Interviewer: What surface of the target does this binder cover?

Designer: Two neighbouring pieces. One is a face of a helix near the start of the chain, where greasy residues sit among threonines and an asparagine. The other is a loop near the end, with a valine, an isoleucine, a tryptophan and a lysine. The target is a phage tail assembly chaperone-like domain-containing protein from Flavobacterium. The binder is a nanobody, a single antibody domain that reaches out with three loops, CDR1, CDR2 and CDR3. Every structure and every outcome we discuss comes from a structure prediction model; none of it has been measured in an assay.

Interviewer: Here are the two chains, each numbered sequentially from its first residue.

Target: MKSNDAILENVKLTRNTLLTDSDWSQVPDSPLSEEKKAEWQKYRQELRDLTTLDNLATVIWPTKPL

Starting binder: QVQLVESGGGLVQPGGSLRLSCAASRSIDSNHIMGWYRQAPGKERESVASHYLFGVLAYADSVKGRFTISRDNAKNTVYLQMNSLKPEDTAVYYCTTLDVRSGEQSWGQGTQVTVSS

The predicted pose of the binder on its target:
């Protein structure tokens, strides 16, 4: 396996795990305020956008809210 | 909460070497991605080297072959060996951790590296 392939696989696995870990923030009856829910939506969108980067070797991971 | 403390920065001449260390206040394990990033004045932060899961290492193109990331889990420490330093490597270097299960990230205070004749 080429190193770029292994890096991409790691980024995808980590991103998917972090998305799954944050699904609770998006349920309709979440206890979060609208402001906090928006913070989690931004975080999740940043995670999805990671795989569109030109060089996955230089990923900077978004910061989880609170 | 993991606290990270960087050390080993300083002033060196072009072509020189430095070894940065990053001590973690708590155990780091196989679920932690460790990394180094840098930021020069007036520039955006960039990732320099990352130690991913399963021993996968990643480097920015600008440092490949010159920088080596390593970790010693027994000492809760991550290293960045920097060889063949160039003026463009001048920046504040930050150590990071990401716990891939919880999404918890920690950042160090940074250590200054200056490469100048």
């Amino acid at each position: 396996m080429k190193s770029n392939d292994a890096i991409l696989e790691n980024v995808k696995l980590t991103r998917n795990t972090l998305l799954t870990d944050s699904d609770w923030s998006q349920v309709p009856d979440s206890p979060l305020s609208e402001e906090k829910k928006a913070e989690w939506q931004k975080y999740r969108q940043e995670l999805r956008d990671l795989t569109t980067l030109d060089n996955l070797a230089t990923v900077i991971w978004p910061t989880k809210p609170l | 909460q993991v606290q990270l403390v960087e050390s080993g920065g300083g002033l060196v001449q072009p072509g020189g070497s430095l070894r940065l260390s990053c001590a973690a206040s708590r155990s780091i394990d196989s679920n932690h991605i460790m990394g180094w990033y840098r930021q020069a004045p007036g520039k955006e932060r960039e990732s320099v080297a990352s130690h991913y899961l399963f021993g996968v290492l990643a480097y920015a193109d600008s440092v490949k072959g010159r920088f080596t990331i390593s970790r010693d889990n027994a000492k809760n420490t991550v290293y960045l060996q920097m060889n063949s330093l160039k003026p463009e490597d001048t920046a504040v270097y930050y150590c990071t951790t990401l716990d891939v299960r919880s999404g918890e990230q920690s950042w160090g205070q940074g250590t200054q590296v200056t490469v100048s004749s």

In trial 1, two substitutions go into the starting design together: Ile33Arg in CDR1 and Leu98Phe in CDR3. Ile33 rests against the target's Thr14, and Leu98 against its Trp61. After Ile33Arg and Leu98Phe, how well is this binder predicted to bind?

Designer: Probably far less well than before, so the starting design stays the running best. The model finds no placement it trusts for either new side chain. Arginine brings charge and bulk to a spot held by a greasy residue, which may be part of the trouble, but the pair can't be separated here.

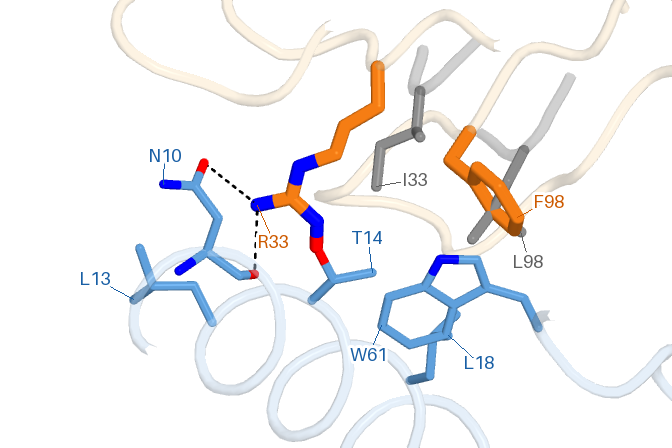
Ile33Arg and Leu98Phe, with the old side chains in gray, the new ones in orange and the target's Asn10, Leu13, Thr14, Leu18 and Trp61 in blue. The close-ups each come from a single predicted structure, whose polar contacts are dashed; only those that persist from model to model count as bonds in the text.

Interviewer: Trial 2 is Tyr52Phe, in CDR2. The tyrosine lies against the target's Asn10, Val11 and Trp61. Is the Tyr52Phe variant predicted to strengthen or weaken binding to the target?

Designer: It is predicted to strengthen it, and Phe52 is carried forward in the new running best. The ring now sits against the target's Ile7, Asn10 and Val59. Around it, the binder's Ile33 also reaches Trp61, Leu53 packs against Asn10, and Phe54 meets Leu13, while Gln105 gives up its packing on Trp61. Tyrosine's hydroxyl had no hydrogen bond in the model, so a likely reason is that the plain ring suits these greasy neighbours better.

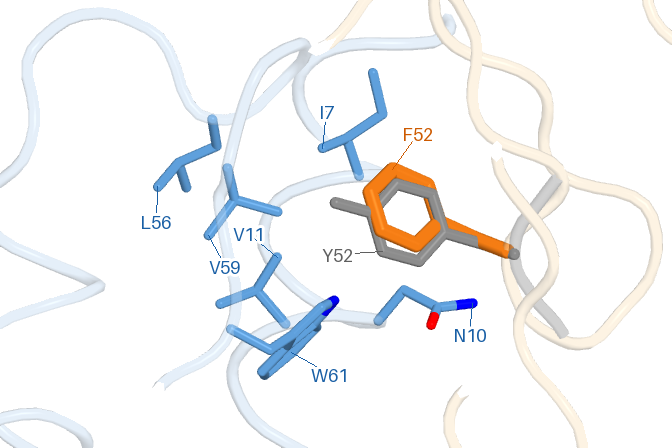
Tyr52Phe beside the target's Ile7, Asn10, Val11, Leu56, Val59 and Trp61.

Interviewer: Trial 3 returns to CDR1 with Ile33Val. In the running best, Ile33 rests against the target's Thr14 and Trp61. Does the Ile33Val variant weaken or strengthen the predicted association?

Designer: It weakens it, by the model's estimate, so Ile33 stays. Valine only grazes Thr14 and Trp61, and the binder's Leu53 loses its packing on Asn10. Valine is one carbon shorter than isoleucine, which probably leaves the contact underfilled.

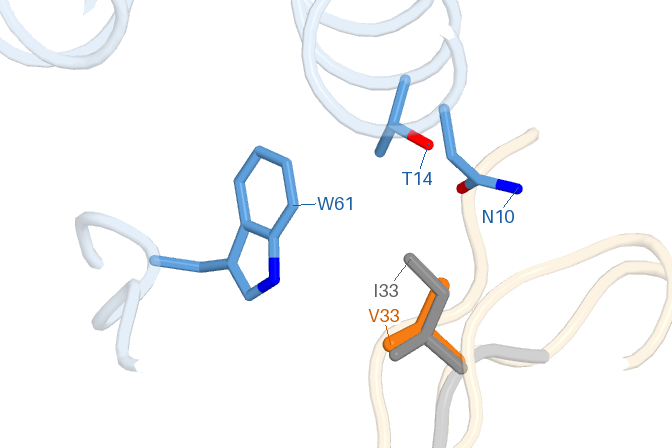
Ile33Val beside the target's Asn10, Thr14 and Trp61.

Interviewer: Trial 4 is Glu104Asp in CDR3. The glutamate forms a salt bridge with the target's Lys64. Would Glu104Asp help or hurt the predicted interaction?

Designer: Neither, really. Predicted binding is about the same, and the running best keeps Glu104. Aspartate forms the same salt bridge with Lys64. Both side chains carry a negative charge, and that is probably what matters opposite a lysine.

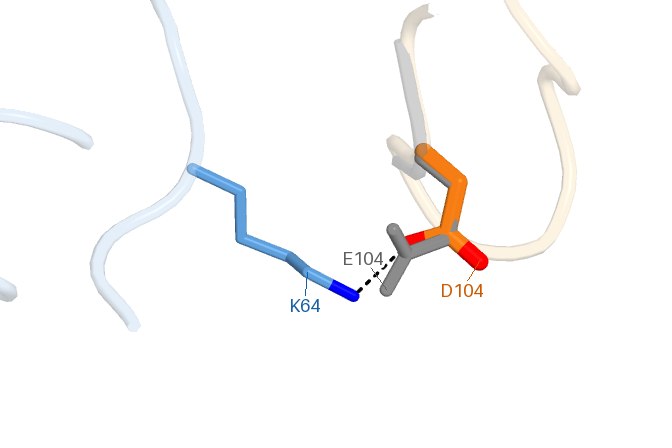
Glu104Asp beside the target's Lys64.

Interviewer: Trial 5 is Ser102Tyr, also in CDR3. The serine's backbone hydrogen-bonds to the target's Lys64. After Ser102Tyr, how well is the binder expected to bind?

Designer: Probably about as well as before, so Ser102 remains in the running best. The hydrogen bond to Lys64 is still there. It comes from the backbone, which may be why so large a change of side chain leaves it alone.

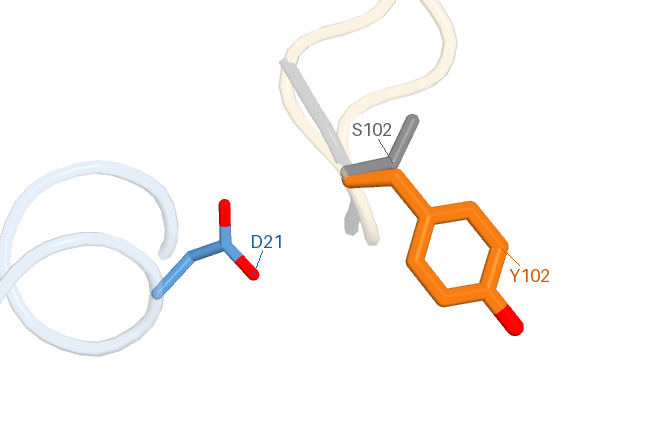
Ser102Tyr beside the target's Asp21.

Interviewer: Trial 6 is Gln105Thr, at the end of CDR3. The glutamine's side chain hydrogen-bonds to the target's backbone at Trp61 and Pro62. Is the Gln105Thr variant predicted to strengthen or weaken binding?

Designer: It is predicted to weaken it, so Gln105 stays. Threonine makes only light contact with Pro62 and Thr63, and both hydrogen bonds are gone. Phe52 gains Val11, but Leu53 loses its packing on Asn10. Threonine is polar too, but shorter, and probably can't reach the backbone that glutamine reaches.

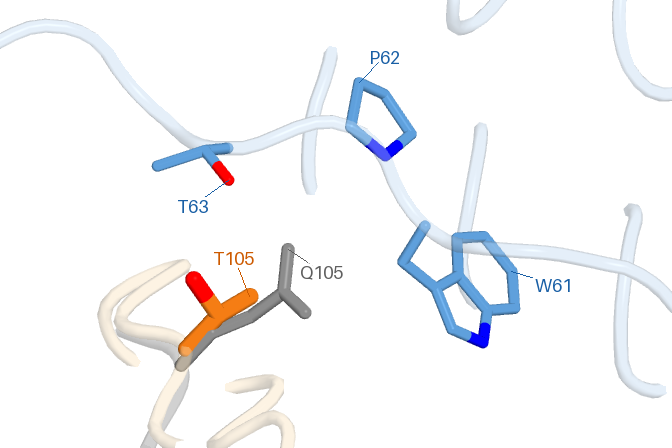
Gln105Thr beside the target's Trp61, Pro62 and Thr63.

Interviewer: Trial 7 pairs Phe52Leu in CDR2 with Leu98Phe in CDR3. Phe52 sits against the target's Ile7, Asn10 and Val59, and Leu98 against Trp61. Does this double variant weaken or strengthen the modelled association?

Designer: It weakens it greatly in the prediction, and both original residues stay. The model can't settle on a pose for either replacement. Leucine gives up the aromatic ring at position 52, a plausible contributor, but nothing here says which substitution does the damage.

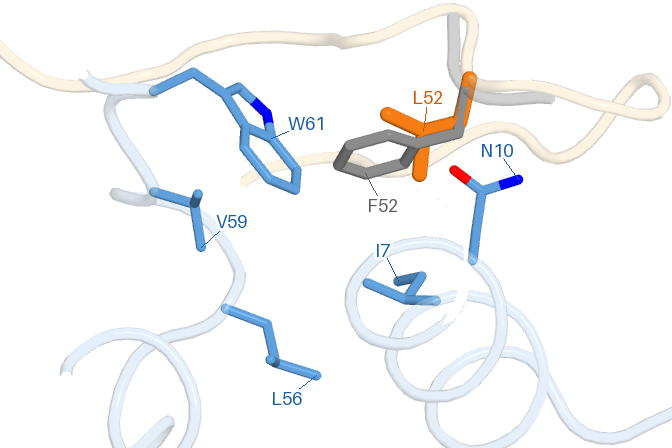
Phe52Leu and Leu98Phe beside the target's Ile7, Asn10, Leu56, Val59 and Trp61.

Interviewer: Trial 8 is Leu53Met, in CDR2. Leu53 hydrogen-bonds to the target's Asn10 through its backbone and also packs against that residue. Would Leu53Met help or hurt the predicted interaction?

Designer: Neither to any clear degree: the forecast is about level, and Leu53 stays in the running best. Methionine keeps both contacts with Asn10 and adds packing on Leu13. The two side chains are both greasy and similar in size, so a near tie is reasonable.

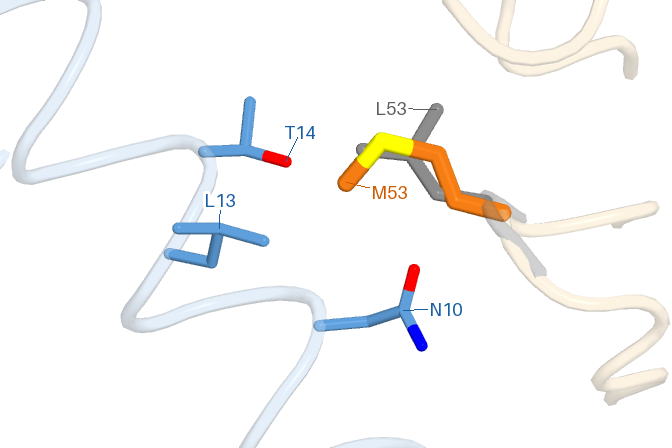
Leu53Met beside the target's Asn10, Leu13 and Thr14.

Interviewer: Trial 9 is Ser50Asp, at the start of CDR2. The serine makes only slight contact with the target's Ala57. After Ser50Asp, how well is the binder predicted to bind?

Designer: Probably far less well than before, so Ser50 stays. The predicted complex no longer has a dependable pose. The likely problem is a negative charge placed beside small, greasy target residues, with no positive partner there to offset it.

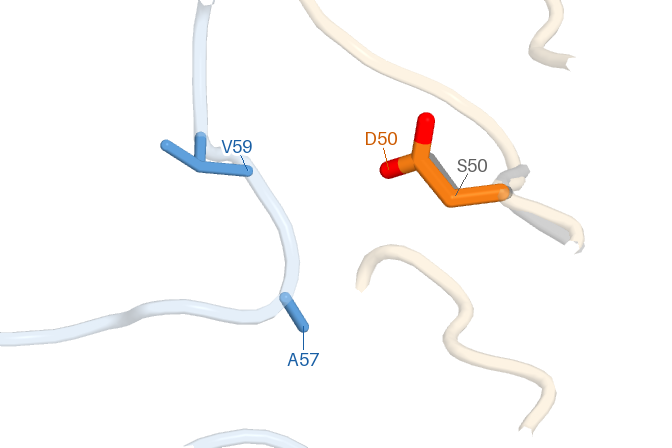
Ser50Asp beside the target's Ala57 and Val59.

Interviewer: Trial 10 is Val100Tyr, in CDR3. The valine packs against the target's Thr14. Is the Val100Tyr variant predicted to strengthen or weaken binding?

Designer: It is predicted to strengthen it, and Tyr100 joins Phe52 in the new running best. The tyrosine spreads over Leu13, Thr14 and Thr17 on the target's helix. A larger aromatic side chain probably covers more of that mixed greasy and polar face than valine can.

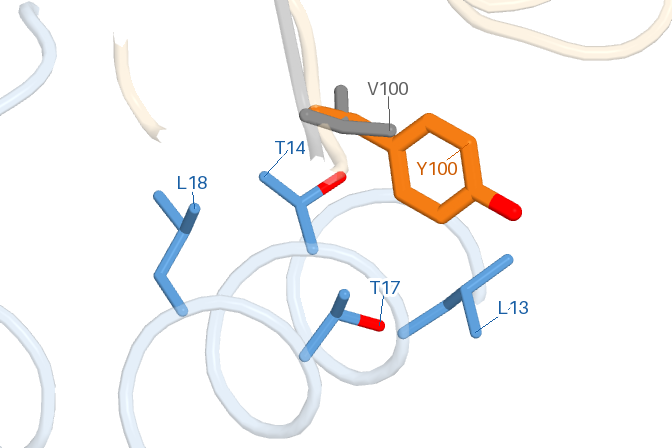
Val100Tyr beside the target's Leu13, Thr14, Thr17 and Leu18.

Interviewer: Trial 11 is Gly103Leu, in CDR3. The glycine comes lightly against the target's Leu18, Tyr43 and Lys64. Does the Gly103Leu variant weaken or strengthen the expected association?

Designer: It weakens it severely, according to the model, so Gly103 stays. No reliable position emerges for the leucine. Glycine has no side chain, and there is probably little room for one this close to the target.

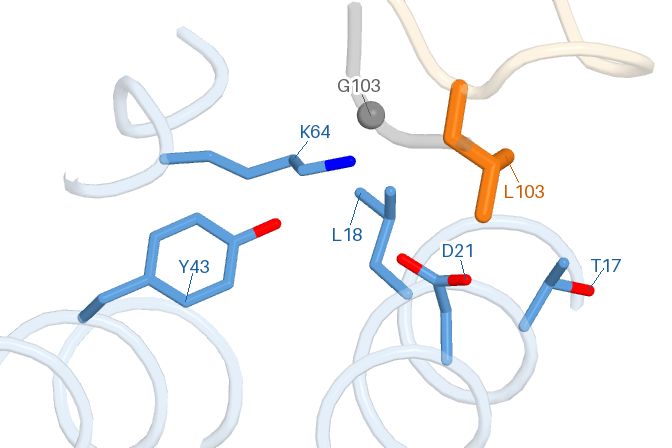
Gly103Leu beside the target's Thr17, Leu18, Asp21, Tyr43 and Lys64.

Interviewer: Trial 12 is Ser102Met. The running best has serine here, with its backbone hydrogen-bonded to the target's Lys64. Would Ser102Met help or hurt the predicted interaction?

Designer: Hurt, and by a large margin in the prediction, so Ser102 stays for now. The backbone hydrogen bond to Lys64 survives. What disappears is a hydrogen bond from the side chain of the binder's Tyr37, in the framework, to the target's backbone at Val59. That loss may contribute, but the contacts don't explain so large a drop.

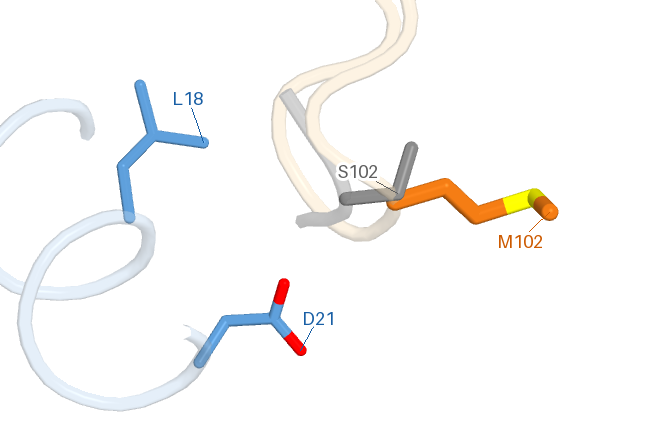
Ser102Met beside the target's Leu18 and Asp21.

Interviewer: Trial 13 combines Ser102Tyr and Glu104Asp, now in the design that has Tyr100. Ser102 holds Lys64 through its backbone, and Glu104 holds the same lysine through a salt bridge. After both substitutions, how well is the binder predicted to bind?

Designer: Probably better than before. Tyr102 and Asp104 are both carried forward, alongside Phe52 and Tyr100. Yet the listed contacts don't change: the backbone hydrogen bond and the salt bridge to Lys64 both remain. Each substitution alone came out about even earlier, when position 100 was still valine. The contacts don't show where the gain comes from, and neither substitution can claim it.

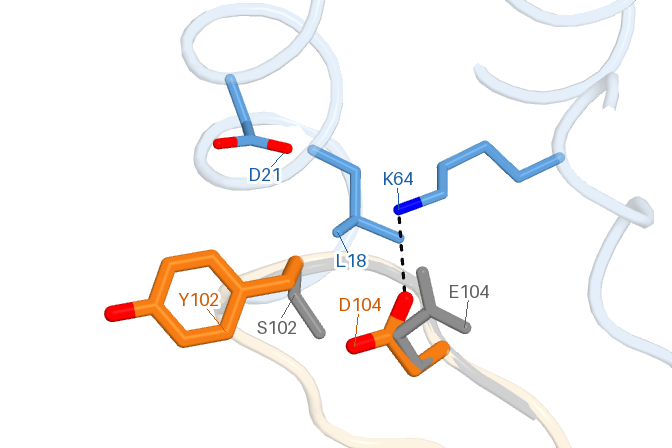
Ser102Tyr and Glu104Asp beside the target's Leu18, Asp21 and Lys64.

Interviewer: Trial 14 is Asp99Tyr, in CDR3. The aspartate just brushes the target's Leu18. Is the Asp99Tyr variant predicted to strengthen or weaken binding?

Designer: It is predicted to weaken it greatly, so Asp99 stays. Tyrosine brushes Leu18 just as lightly, while Gln105 loses its hydrogen bond to the backbone of Pro62. Trading a small charged residue for a bulky aromatic one may disturb the loop itself, though the contacts account for only part of the drop.

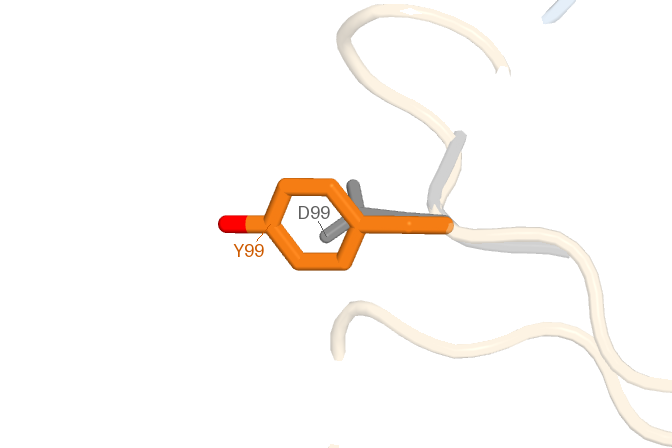
Asp99Tyr, with no target residue close enough to be drawn.

Interviewer: Trial 15 pairs Tyr102His with Gly103Tyr. Tyr102 has the backbone hydrogen bond to the target's Lys64, and Gly103 lies lightly against Leu18, Tyr43 and Lys64. Does this pair weaken or strengthen the predicted association?

Designer: It weakens it drastically, on the model's reckoning, and the running best is unchanged. Neither new residue gets a trustworthy placement. Bulk at position 103 is a reasonable suspect, since leucine there also did badly, but the histidine's share is unknown.

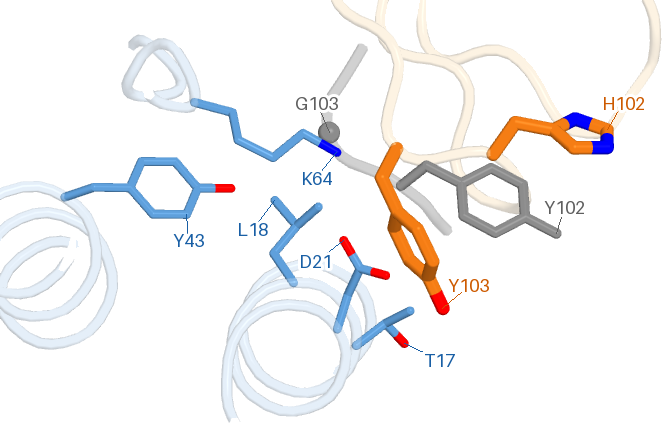
Tyr102His and Gly103Tyr beside the target's Thr17, Leu18, Asp21, Tyr43 and Lys64.

Interviewer: Trial 16 is Ile33Asn, in CDR1. The isoleucine packs against the target's Thr14 and Trp61. Would Ile33Asn help or hurt the predicted interaction?

Designer: Hurt, the model suggests, so Ile33 stays. Asparagine hydrogen-bonds to Thr14 and still packs on Trp61. Nearby, Ser47 gains a hydrogen bond to the backbone of Ala57, Phe52 trades Val59 for Val11, Leu53 trades Asn10 for Leu13, and Val56 loses Ala6. The new polar contacts probably don't repay the loss of a greasy side chain here.

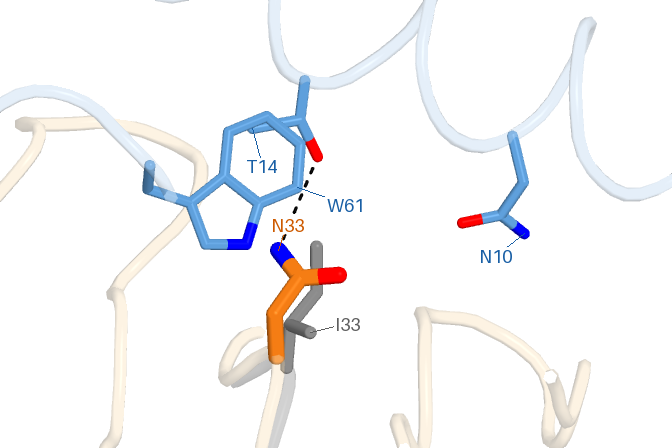
Ile33Asn beside the target's Asn10, Thr14 and Trp61.

Interviewer: Trial 17 joins Arg101Tyr and Tyr102His, in CDR3. Arg101 is only lightly in touch with the target's Thr17, Leu18 and Asp21, and Tyr102 has its backbone bond to Lys64. After both substitutions, how well is the binder expected to bind?

Designer: Probably far less well than before, so both residues stay. Tyr101 keeps slight contact with Thr17 and Asp21, His102 retains the backbone hydrogen bond, and Tyr100 even gains a hydrogen bond to Thr17. Losing a positive charge near Asp21 may matter, but the contacts don't explain the size of the drop, and the two substitutions can't be told apart.

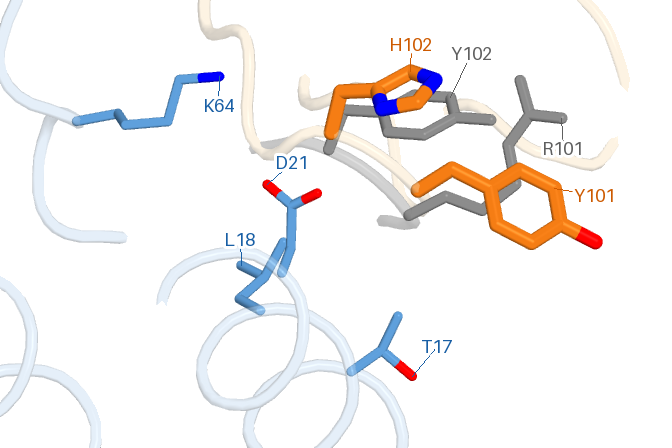
Arg101Tyr and Tyr102His beside the target's Thr17, Leu18, Asp21 and Lys64.

Interviewer: Trial 18 pairs Ser50Asp with Phe52Val, in CDR2. Ser50 has slight contact with the target's Ala57, and Phe52 packs against Ile7, Asn10 and Val59. Is this double variant predicted to strengthen or weaken binding?

Designer: It is predicted to weaken it greatly, and the running best stands. The model gives no believable pose for either residue. Ser50Asp alone was already predicted to be very damaging, so its unpaired charge may be enough to explain this, and the trial says little about valine at position 52.

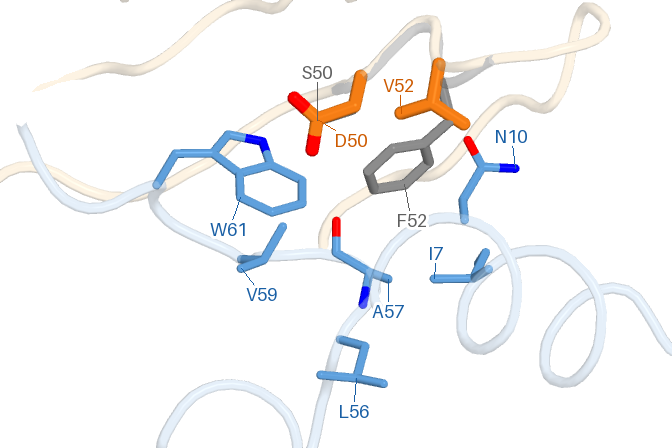
Ser50Asp and Phe52Val, laid onto the earlier design's pose, beside the target's Ile7, Asn10, Leu56, Ala57, Val59 and Trp61.

Interviewer: Which design is the overall best, then?

Designer: The one from trial 13, with Tyr52Phe, Val100Tyr, Ser102Tyr and Glu104Asp. It is predicted to bind far better than the starting design, though the model is only moderately confident in its interface.

Overall best binder: QVQLVESGGGLVQPGGSLRLSCAASRSIDSNHIMGWYRQAPGKERESVASHFLFGVLAYADSVKGRFTISRDNAKNTVYLQMNSLKPEDTAVYYCTTLDYRYGDQSWGQGTQVTVSS

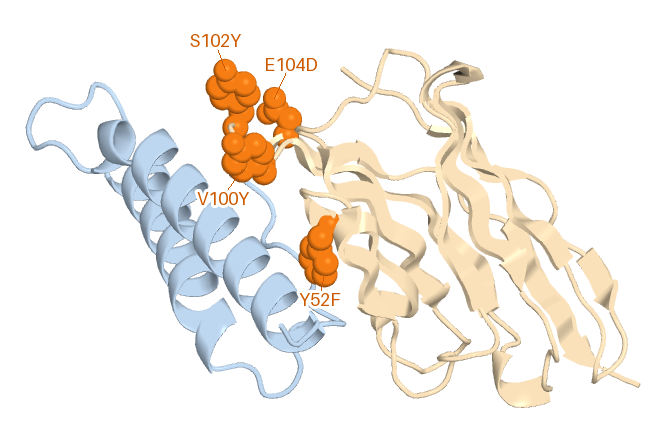
The whole final complex, with the target in pale blue, the binder in pale orange and the side chains that differ from the start as orange spheres.

Interviewer: What does this target want from a binder?

Designer: The predictions favor a greasy centre with polar grips at the edge. At position 52, they favor phenylalanine over tyrosine, against the target's Ile7, Asn10 and Val59. Leucine and valine there were tried only alongside other substitutions, so they remain unsettled. Position 33 favors isoleucine: valine is too slight and asparagine too polar, while arginine was tested only in a failed pair. Position 53 accepts leucine or methionine. Position 100 favors a broad aromatic residue, tyrosine, over the target's Leu13, Thr14 and Thr17.

At the edge, position 104 wants a negative charge for Lys64, and either acid supplies it. Position 105 favors glutamine, whose side chain reaches the target's backbone at Trp61 and Pro62; threonine falls short. At position 102 the backbone makes the contact, yet the side chain still matters: methionine is predicted to do badly, while tyrosine is neutral alone and part of a gain with Asp104.

As for what to avoid, the predictions speak against a negative charge at position 50, leucine at position 103, where glycine seems to be needed, and tyrosine in place of Asp99. Leu98Phe and changes at Arg101 appear only in failed pairs, so keeping Leu98 and Arg101 is the cautious choice, not a proven rule.